Scientist: The target is a bacterial EthD domain-containing protein: MILVTVMYPAGEAFDTDYYLKTHMPLVKDRWGPLGLKSAQAIKGVAKPDGSAPDYQMTALLTFGSMEDFKAAGKAHGKEIFADIPNFTKAQAVVQINDVVF

The starting design is an 86-residue minibinder: SEKLFEKLFDEEFEELAEEYKSQGKEEYVEVLEDYKDVLRMVIFKLVKKDLAASSLSFSSISSSSLRSKVRSYVRKLSKMLVAAFP

The two are predicted to dock like this:
Amino acid sequence: MILVTVMYPAGEAFDTDYYLKTHMPLVKDRWGPLGLKSAQAIKGVAKPDGSAPDYQMTALLTFGSMEDFKAAGKAHGKEIFADIPNFTKAQAVVQINDVVF
Amino acid sequence: SEKLFEKLFDEEFEELAEEYKSQGKEEYVEVLEDYKDVLRMVIFKLVKKDLAASSLSFSSISSSSLRSKVRSYVRKLSKMLVAAFP
Repeated sequence: MILVTVMYPAGEAFDTDYYLKTHMPLVKDRWGPLGLKSAQAIKGVAKPDGSAPDYQMTALLTFGSMEDFKAAGKAHGKEIFADIPNFTKAQAVVQINDVVF
Repeated sequence: SEKLFEKLFDEEFEELAEEYKSQGKEEYVEVLEDYKDVLRMVIFKLVKKDLAASSLSFSSISSSSLRSKVRSYVRKLSKMLVAAFP
């Protein structure tokens, strides 16, 4: 089981309503049939010392396998990528993680 | 101009693709070529937003400033794409 983290740095404008009402539903609709097991979004609040978070928004996308993620990307990755300018110009940091706990 | 944007995008895209080829990263080049048209569209939209925020347009921005913006987006977004879709 893998977890894809899509982390949007703080500092740029981010249209949270569009992201939650349009972008994330698009992701679920397109990738849900292709092995996406869960999709969560977490909003950056603060670091423990109260200072500003490094990431204002993070998507947590769980796939059954790396193979499922690659197939999902091939099928709909362009459409999902093309939607990003509608909610932010922040450039996401993307990382693929094993779930080990 | 928008025509200048298209030219600068193609030049910066080709430069990056050649860099990956020279590093033996042909798989990255394949991802970039597959995404080229959508990458152009996304970068066009992002540059347009940047210009509007500075009260500029494609017709009023200098060629060197436009190249700098295009180069930055091509490199940053391409890096994200090849990391995400190997």

How does it sit on the target?

Colleague: Its second and third helices surround the target's Phe81 with Tyr35, Val38, Leu39, Val42, Leu77, Met80 and Leu81. On either side, binder Asp34 and Asp50 form salt bridges with target Lys78 and Lys89. All structures and outcomes here are computed predictions, plausible but untested by experiment.

Scientist: With that binder as the reference, might p.Tyr35Phe + p.Val42Ala bind more poorly?

Colleague: No; binding is predicted to be similar, so the reference stays. Phe35 keeps tyrosine's contacts with target Gly77, Lys78 and Phe81. Ala42 only grazes target Phe81 and Pro85, a loss apparently tolerated in this pairing.

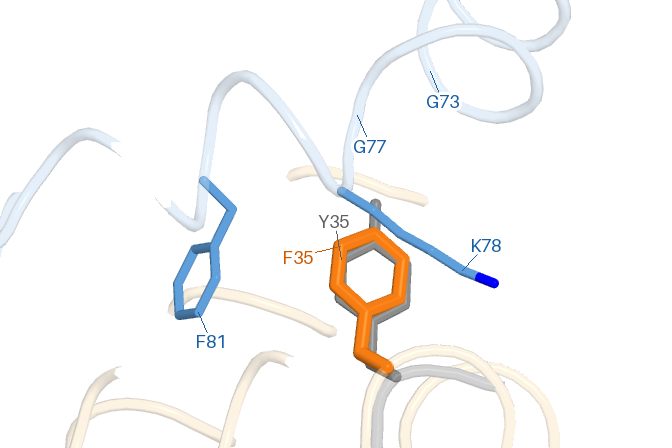
p.Tyr35Phe near target Gly77, Lys78 and Phe81, with the old side chain gray, the new one orange and target residues blue. Each close-up shows one of several predicted models, with close polar atoms joined by dashes; the text goes by what most predictions agree on, which may be fewer bonds.

Scientist: Does p.Tyr35Gln + p.Leu46Ser hold onto the target as well as the reference?

Colleague: No, its predicted hold is far weaker, with no reliable placement. Polar replacements probably undo the packing against target Phe81 and Pro85.

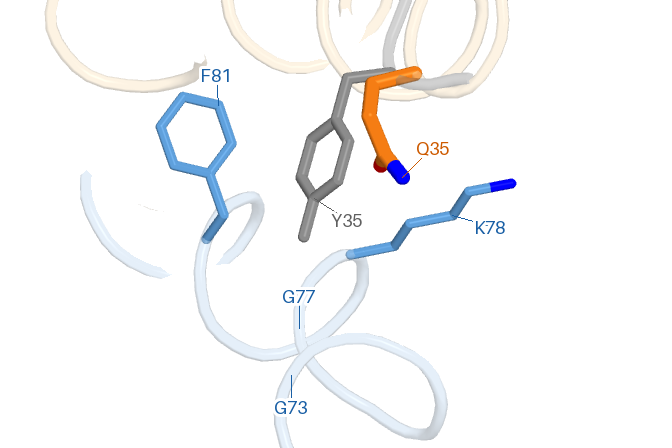
p.Tyr35Gln near target Gly77, Lys78 and Phe81.

Scientist: Classify the effect of p.Leu77Met + p.Met80Phe on affinity: enhancing, neutral or detrimental?

Colleague: Enhancing, by prediction, and this becomes the reference. Phe80 keeps target Phe81, Ala92 and Val94 and adds Ile84, suggesting that the ring fills this hydrophobic patch better. Met77 keeps target Phe81 but loses Gln91. Either mutation could contribute.

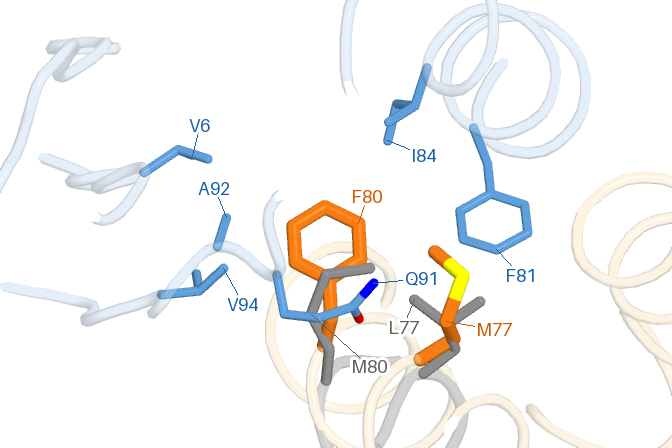
p.Leu77Met + p.Met80Phe near target Phe81, Ile84, Gln91 and Val94.

Scientist: Might p.Tyr35Phe + p.Lys76Gly bind more poorly?

Colleague: No; it is expected to bind better and becomes the reference. Phe35 keeps its packing but loses the hydrogen bond that tyrosine makes to the target's Lys78 backbone in the preceding reference. Gly76 nearly leaves target Gln91, while binder Met77 gains a backbone hydrogen bond there, perhaps because the helix settles differently.

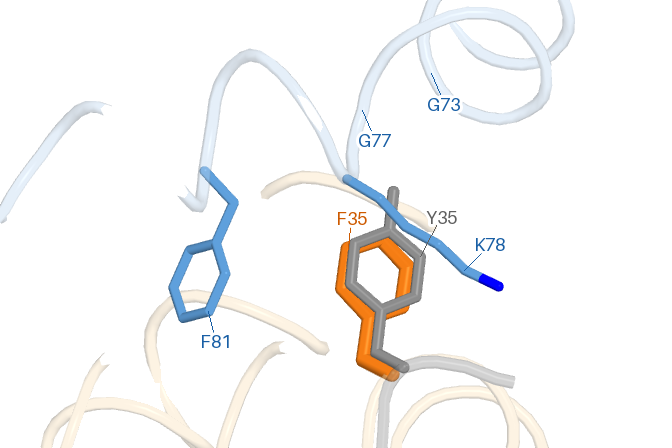
p.Tyr35Phe beside target Gly73, Gly77, Lys78 and Phe81.

Scientist: Does p.Ser22Ala + p.Ser78Ala hold on as well?

Colleague: Yes, about as well in the prediction, and the reference stays. Neither position has a lasting target contact before or after.

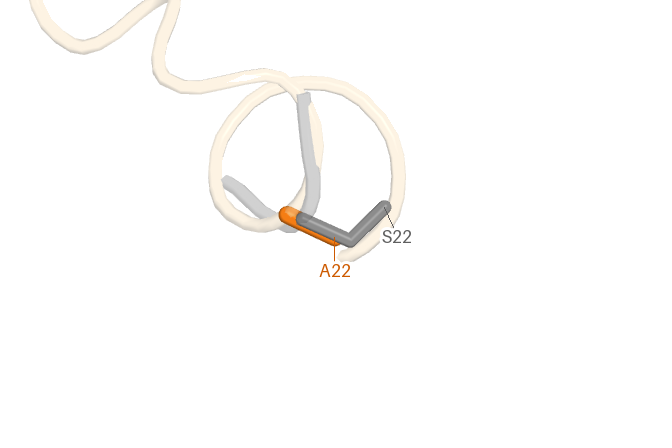
p.Ser22Ala, with no target residue close enough to draw.

Scientist: How would you classify p.Leu46Val + p.Phe80Leu?

Colleague: Detrimental to predicted affinity. Val46 still meets target Pro85 and Lys89, but Leu80 loses target Ile84, probably lacking the ring's reach.

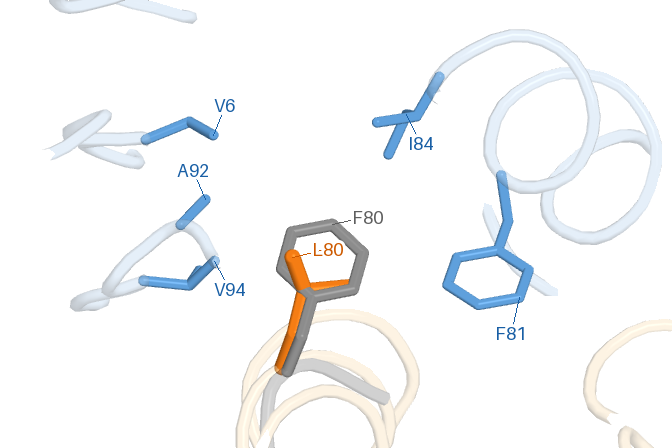
p.Phe80Leu near target Phe81, Ile84, Ala92 and Val94.

Scientist: Might p.Met77His + p.Phe80Ala bind more poorly?

Colleague: Yes, poorer binding is expected. His77 rests against target Gln91 but loses the backbone hydrogen bond and the contact with target Phe81. Ala80 scarcely reaches target Ala92 and Val94, likely leaving the patch underfilled.

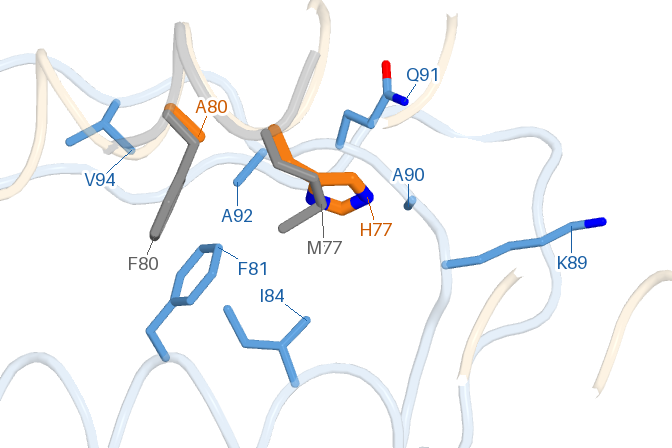
p.Met77His + p.Phe80Ala near target Phe81, Gln91, Ala92 and Val94.

Scientist: Does p.Phe80Glu + p.Leu81His hold on as well?

Colleague: No, far less well, as modelled. Glu80 hydrogen-bonds to the target's Val94 backbone but abandons its Phe81, Ile84 and Ala92. Binder His81 touches target Phe81 and Ile84, yet burying polar groups there probably costs more than the new contacts return.

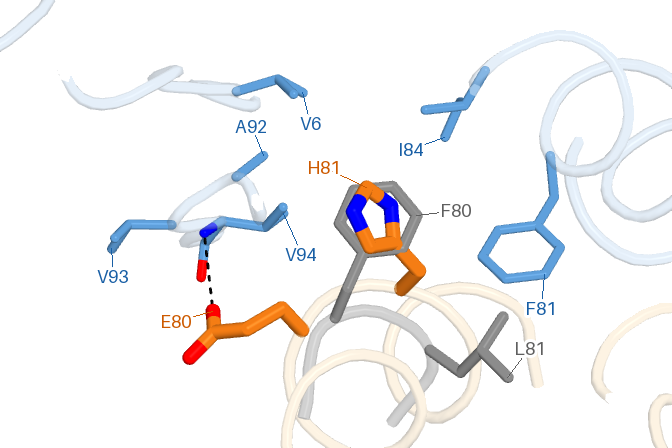
p.Phe80Glu + p.Leu81His near target Phe81, Ile84 and Val94.

Scientist: Is p.Val42Phe + p.Phe85Leu enhancing, neutral or detrimental?

Colleague: Strongly detrimental in the prediction, with no dependable bound arrangement. Phe42 may crowd valine's place against target Phe81, Ala82 and Pro85. Leu85 may not replace the ring's contacts with target Trp31, Gly73, Gly77 and Phe81.

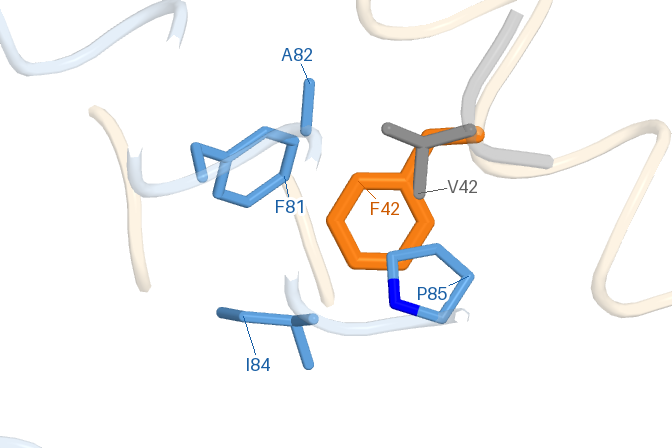
p.Val42Phe near target Phe81, Ala82 and Pro85.

Scientist: Might p.Val42Trp + p.Gly76Tyr bind more poorly?

Colleague: Yes, far poorer binding is expected, and the binder's placement is uncertain. Large rings replace small residues facing target Phe81 and Gln91, so crowding is plausible, though no contacts confirm it.

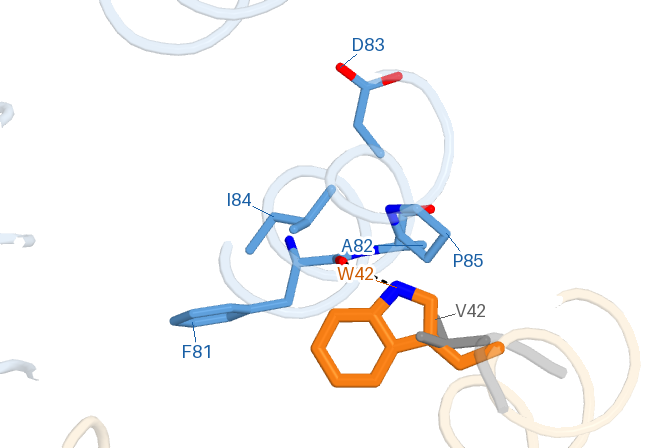
p.Val42Trp near target Phe81, Ala82 and Pro85.

Scientist: Does p.Val38Gln + p.Leu39Trp hold on as well?

Colleague: No, its predicted hold is weaker. Gln38 loses target Ala82 and brings an amide to a nonpolar contact. Trp39 touches only target Phe81, as leucine does, so its bulk finds no new partner.

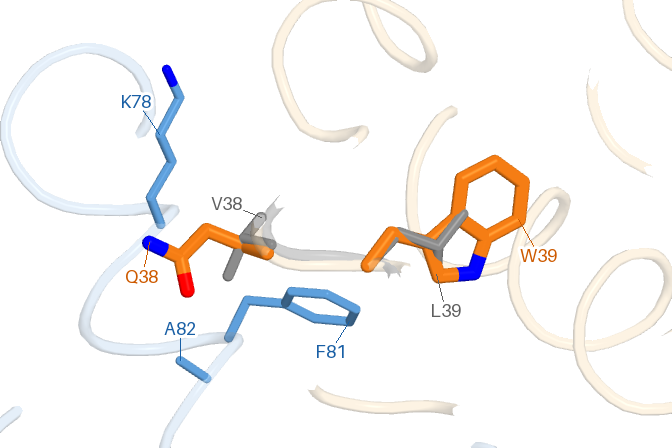
p.Val38Gln + p.Leu39Trp near target Lys78, Phe81 and Ala82.

Scientist: How would you classify p.Asp34Asn + p.Asp50Ser?

Colleague: Detrimental to computed affinity. Both salt bridges disappear: Asn34 still hydrogen-bonds to target Lys78, while Ser50 hardly reaches target Lys89. Charge pairing seems useful, although the two losses cannot be separated.

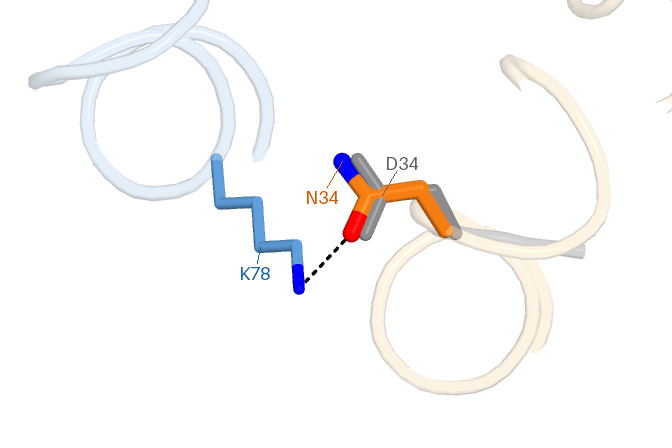
p.Asp34Asn beside target Lys78.

Scientist: Might p.Phe35Trp + p.Ala83Lys bind more poorly?

Colleague: Yes, much poorer binding is expected. Trp35 keeps the same partners, but Lys83 gives up alanine's contact with target Val94. Binder Val38 and Phe80 also lose target Ala82 and Ile84, respectively, suggesting a shifted fit.

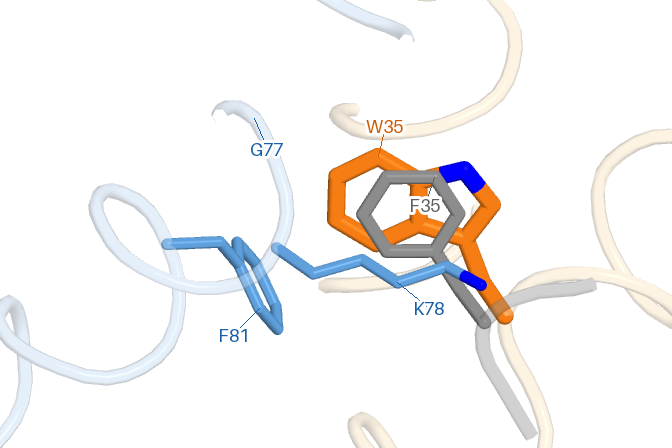
p.Phe35Trp near target Gly77, Lys78 and Phe81.

Scientist: Does p.Asp34Tyr + p.Leu39Val hold on as well?

Colleague: No, its modelled hold is far weaker. Tyr34 gains a hydrogen bond to the target's Lys74 backbone but forfeits the salt bridge to its Lys78. The shorter Val39 still touches target Phe81, perhaps less snugly.

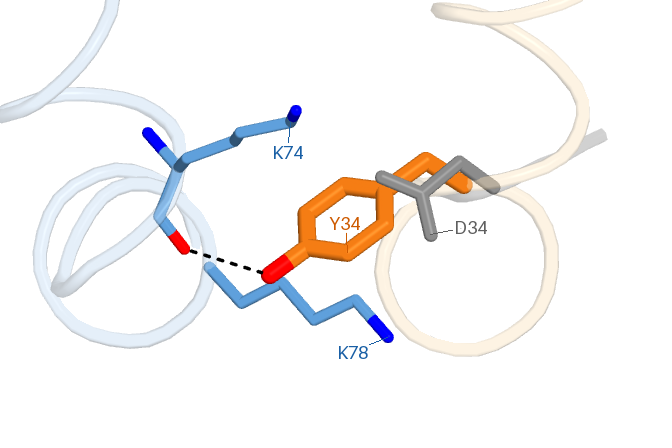
p.Asp34Tyr near target Lys74 and Lys78.

Scientist: Is p.Val42Arg + p.Gly76Gln enhancing, neutral or detrimental?

Colleague: Strongly detrimental, by prediction. Arg42 trades target Ala82 for Ile84, bringing charge to a nonpolar surface. Gln76 meets target Gln91, but binder Met77 loses its hydrogen bond there and binder Leu46 leaves target Pro85. The longer side chains may displace their neighbours.

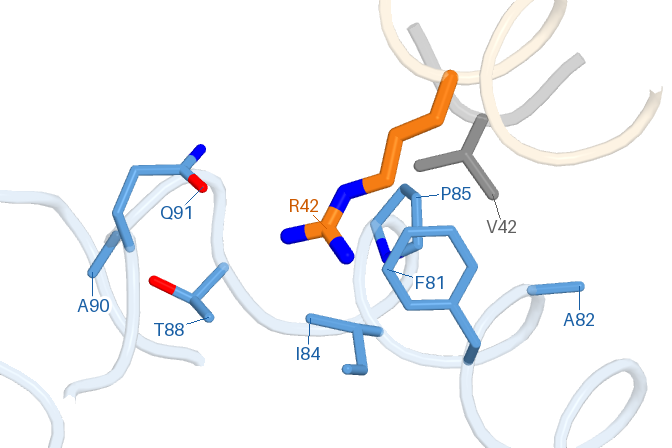
p.Val42Arg near target Phe81, Ala82, Ile84 and Pro85.

Scientist: Might p.Leu16Ala + p.Met77Asn bind more poorly?

Colleague: No; better binding is predicted, and this mutant becomes the reference. Like methionine, Asn77 touches target Phe81 and makes a backbone hydrogen bond with target Gln91. Binder position 16 has no persistent target contact either way. The contacts don't explain the gain.

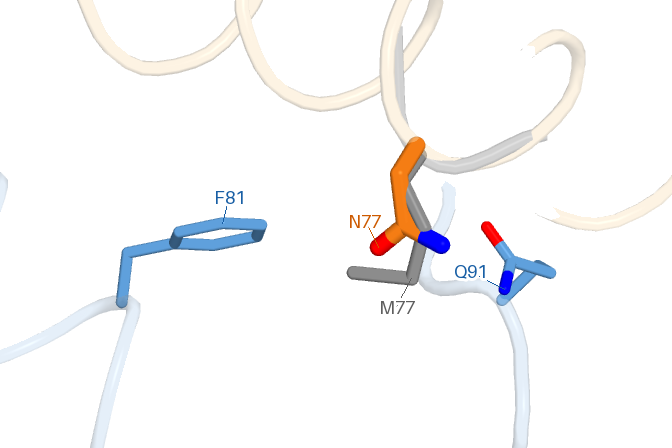
p.Met77Asn near target Phe81 and Gln91.

Scientist: Does p.Phe35Tyr + p.Ala84Ile hold on as well?

Colleague: No, far less well in the prediction. Tyr35 restores the hydrogen bond to the target's Lys78 backbone. Binder Ile84 adds target Phe69, but binder Pro86 loses target Met66 and Phe69. Since earlier references accommodate tyrosine, isoleucine's bulk is the likelier cause.

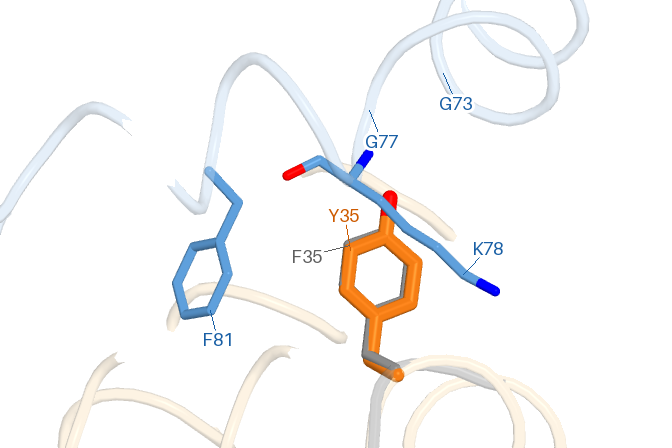
p.Phe35Tyr near target Gly77, Lys78 and Phe81.

Scientist: How would you classify p.Phe80Leu + p.Leu81Arg?

Colleague: Strongly detrimental to predicted affinity. Leu80 loses target Ile84, Arg81 leaves target Phe81, and binder Asn77 loses its backbone hydrogen bond. Less nonpolar bulk and an added charge probably disrupt the core together.

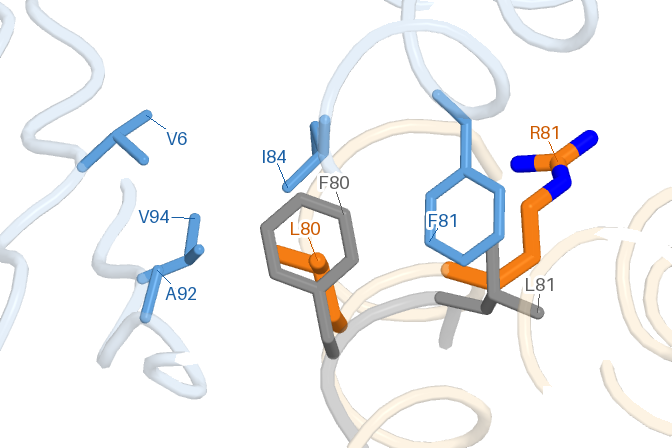
p.Phe80Leu + p.Leu81Arg near target Phe81, Ile84 and Val94.

Scientist: Which design is best overall?

Colleague: The one carrying p.Leu16Ala + p.Tyr35Phe + p.Lys76Gly + p.Leu77Asn + p.Met80Phe. It has a confidently modelled interface and is predicted to bind far better than the start: SEKLFEKLFDEEFEEAAEEYKSQGKEEYVEVLEDFKDVLRMVIFKLVKKDLAASSLSFSSISSSSLRSKVRSYVRGNSKFLVAAFP

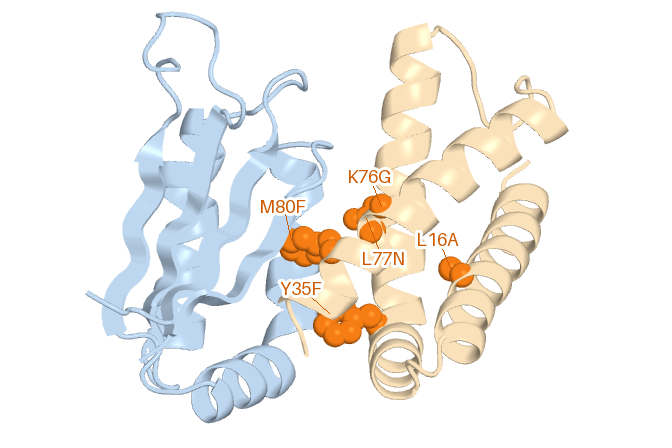
The final complex, with the target pale blue, the binder pale orange and side chains that differ from the start as orange spheres.

Scientist: What does this target want from a binder?

Colleague: The predictions favor a hydrophobic collar around target Phe81, built from binder Phe35, Val38, Leu39, Val42, Phe80, Leu81 and Phe85, with the Phe80 ring also reaching target Ile84. Binder Leu46 covers target Pro85, and small alanines at 83 and 84 lie against target Val94. At the edges, they favor acidic residues at binder positions 34 and 50 for the target's lysines, and binder Gly76 with Asn77, which makes a backbone hydrogen bond with target Gln91.

They disfavor large side chains at binder position 42, shrinking Phe80, charges within the collar, extra bulk at 83 or 84, and losing the salt bridges. Because the mutations come in pairs, each single-position preference remains an inference.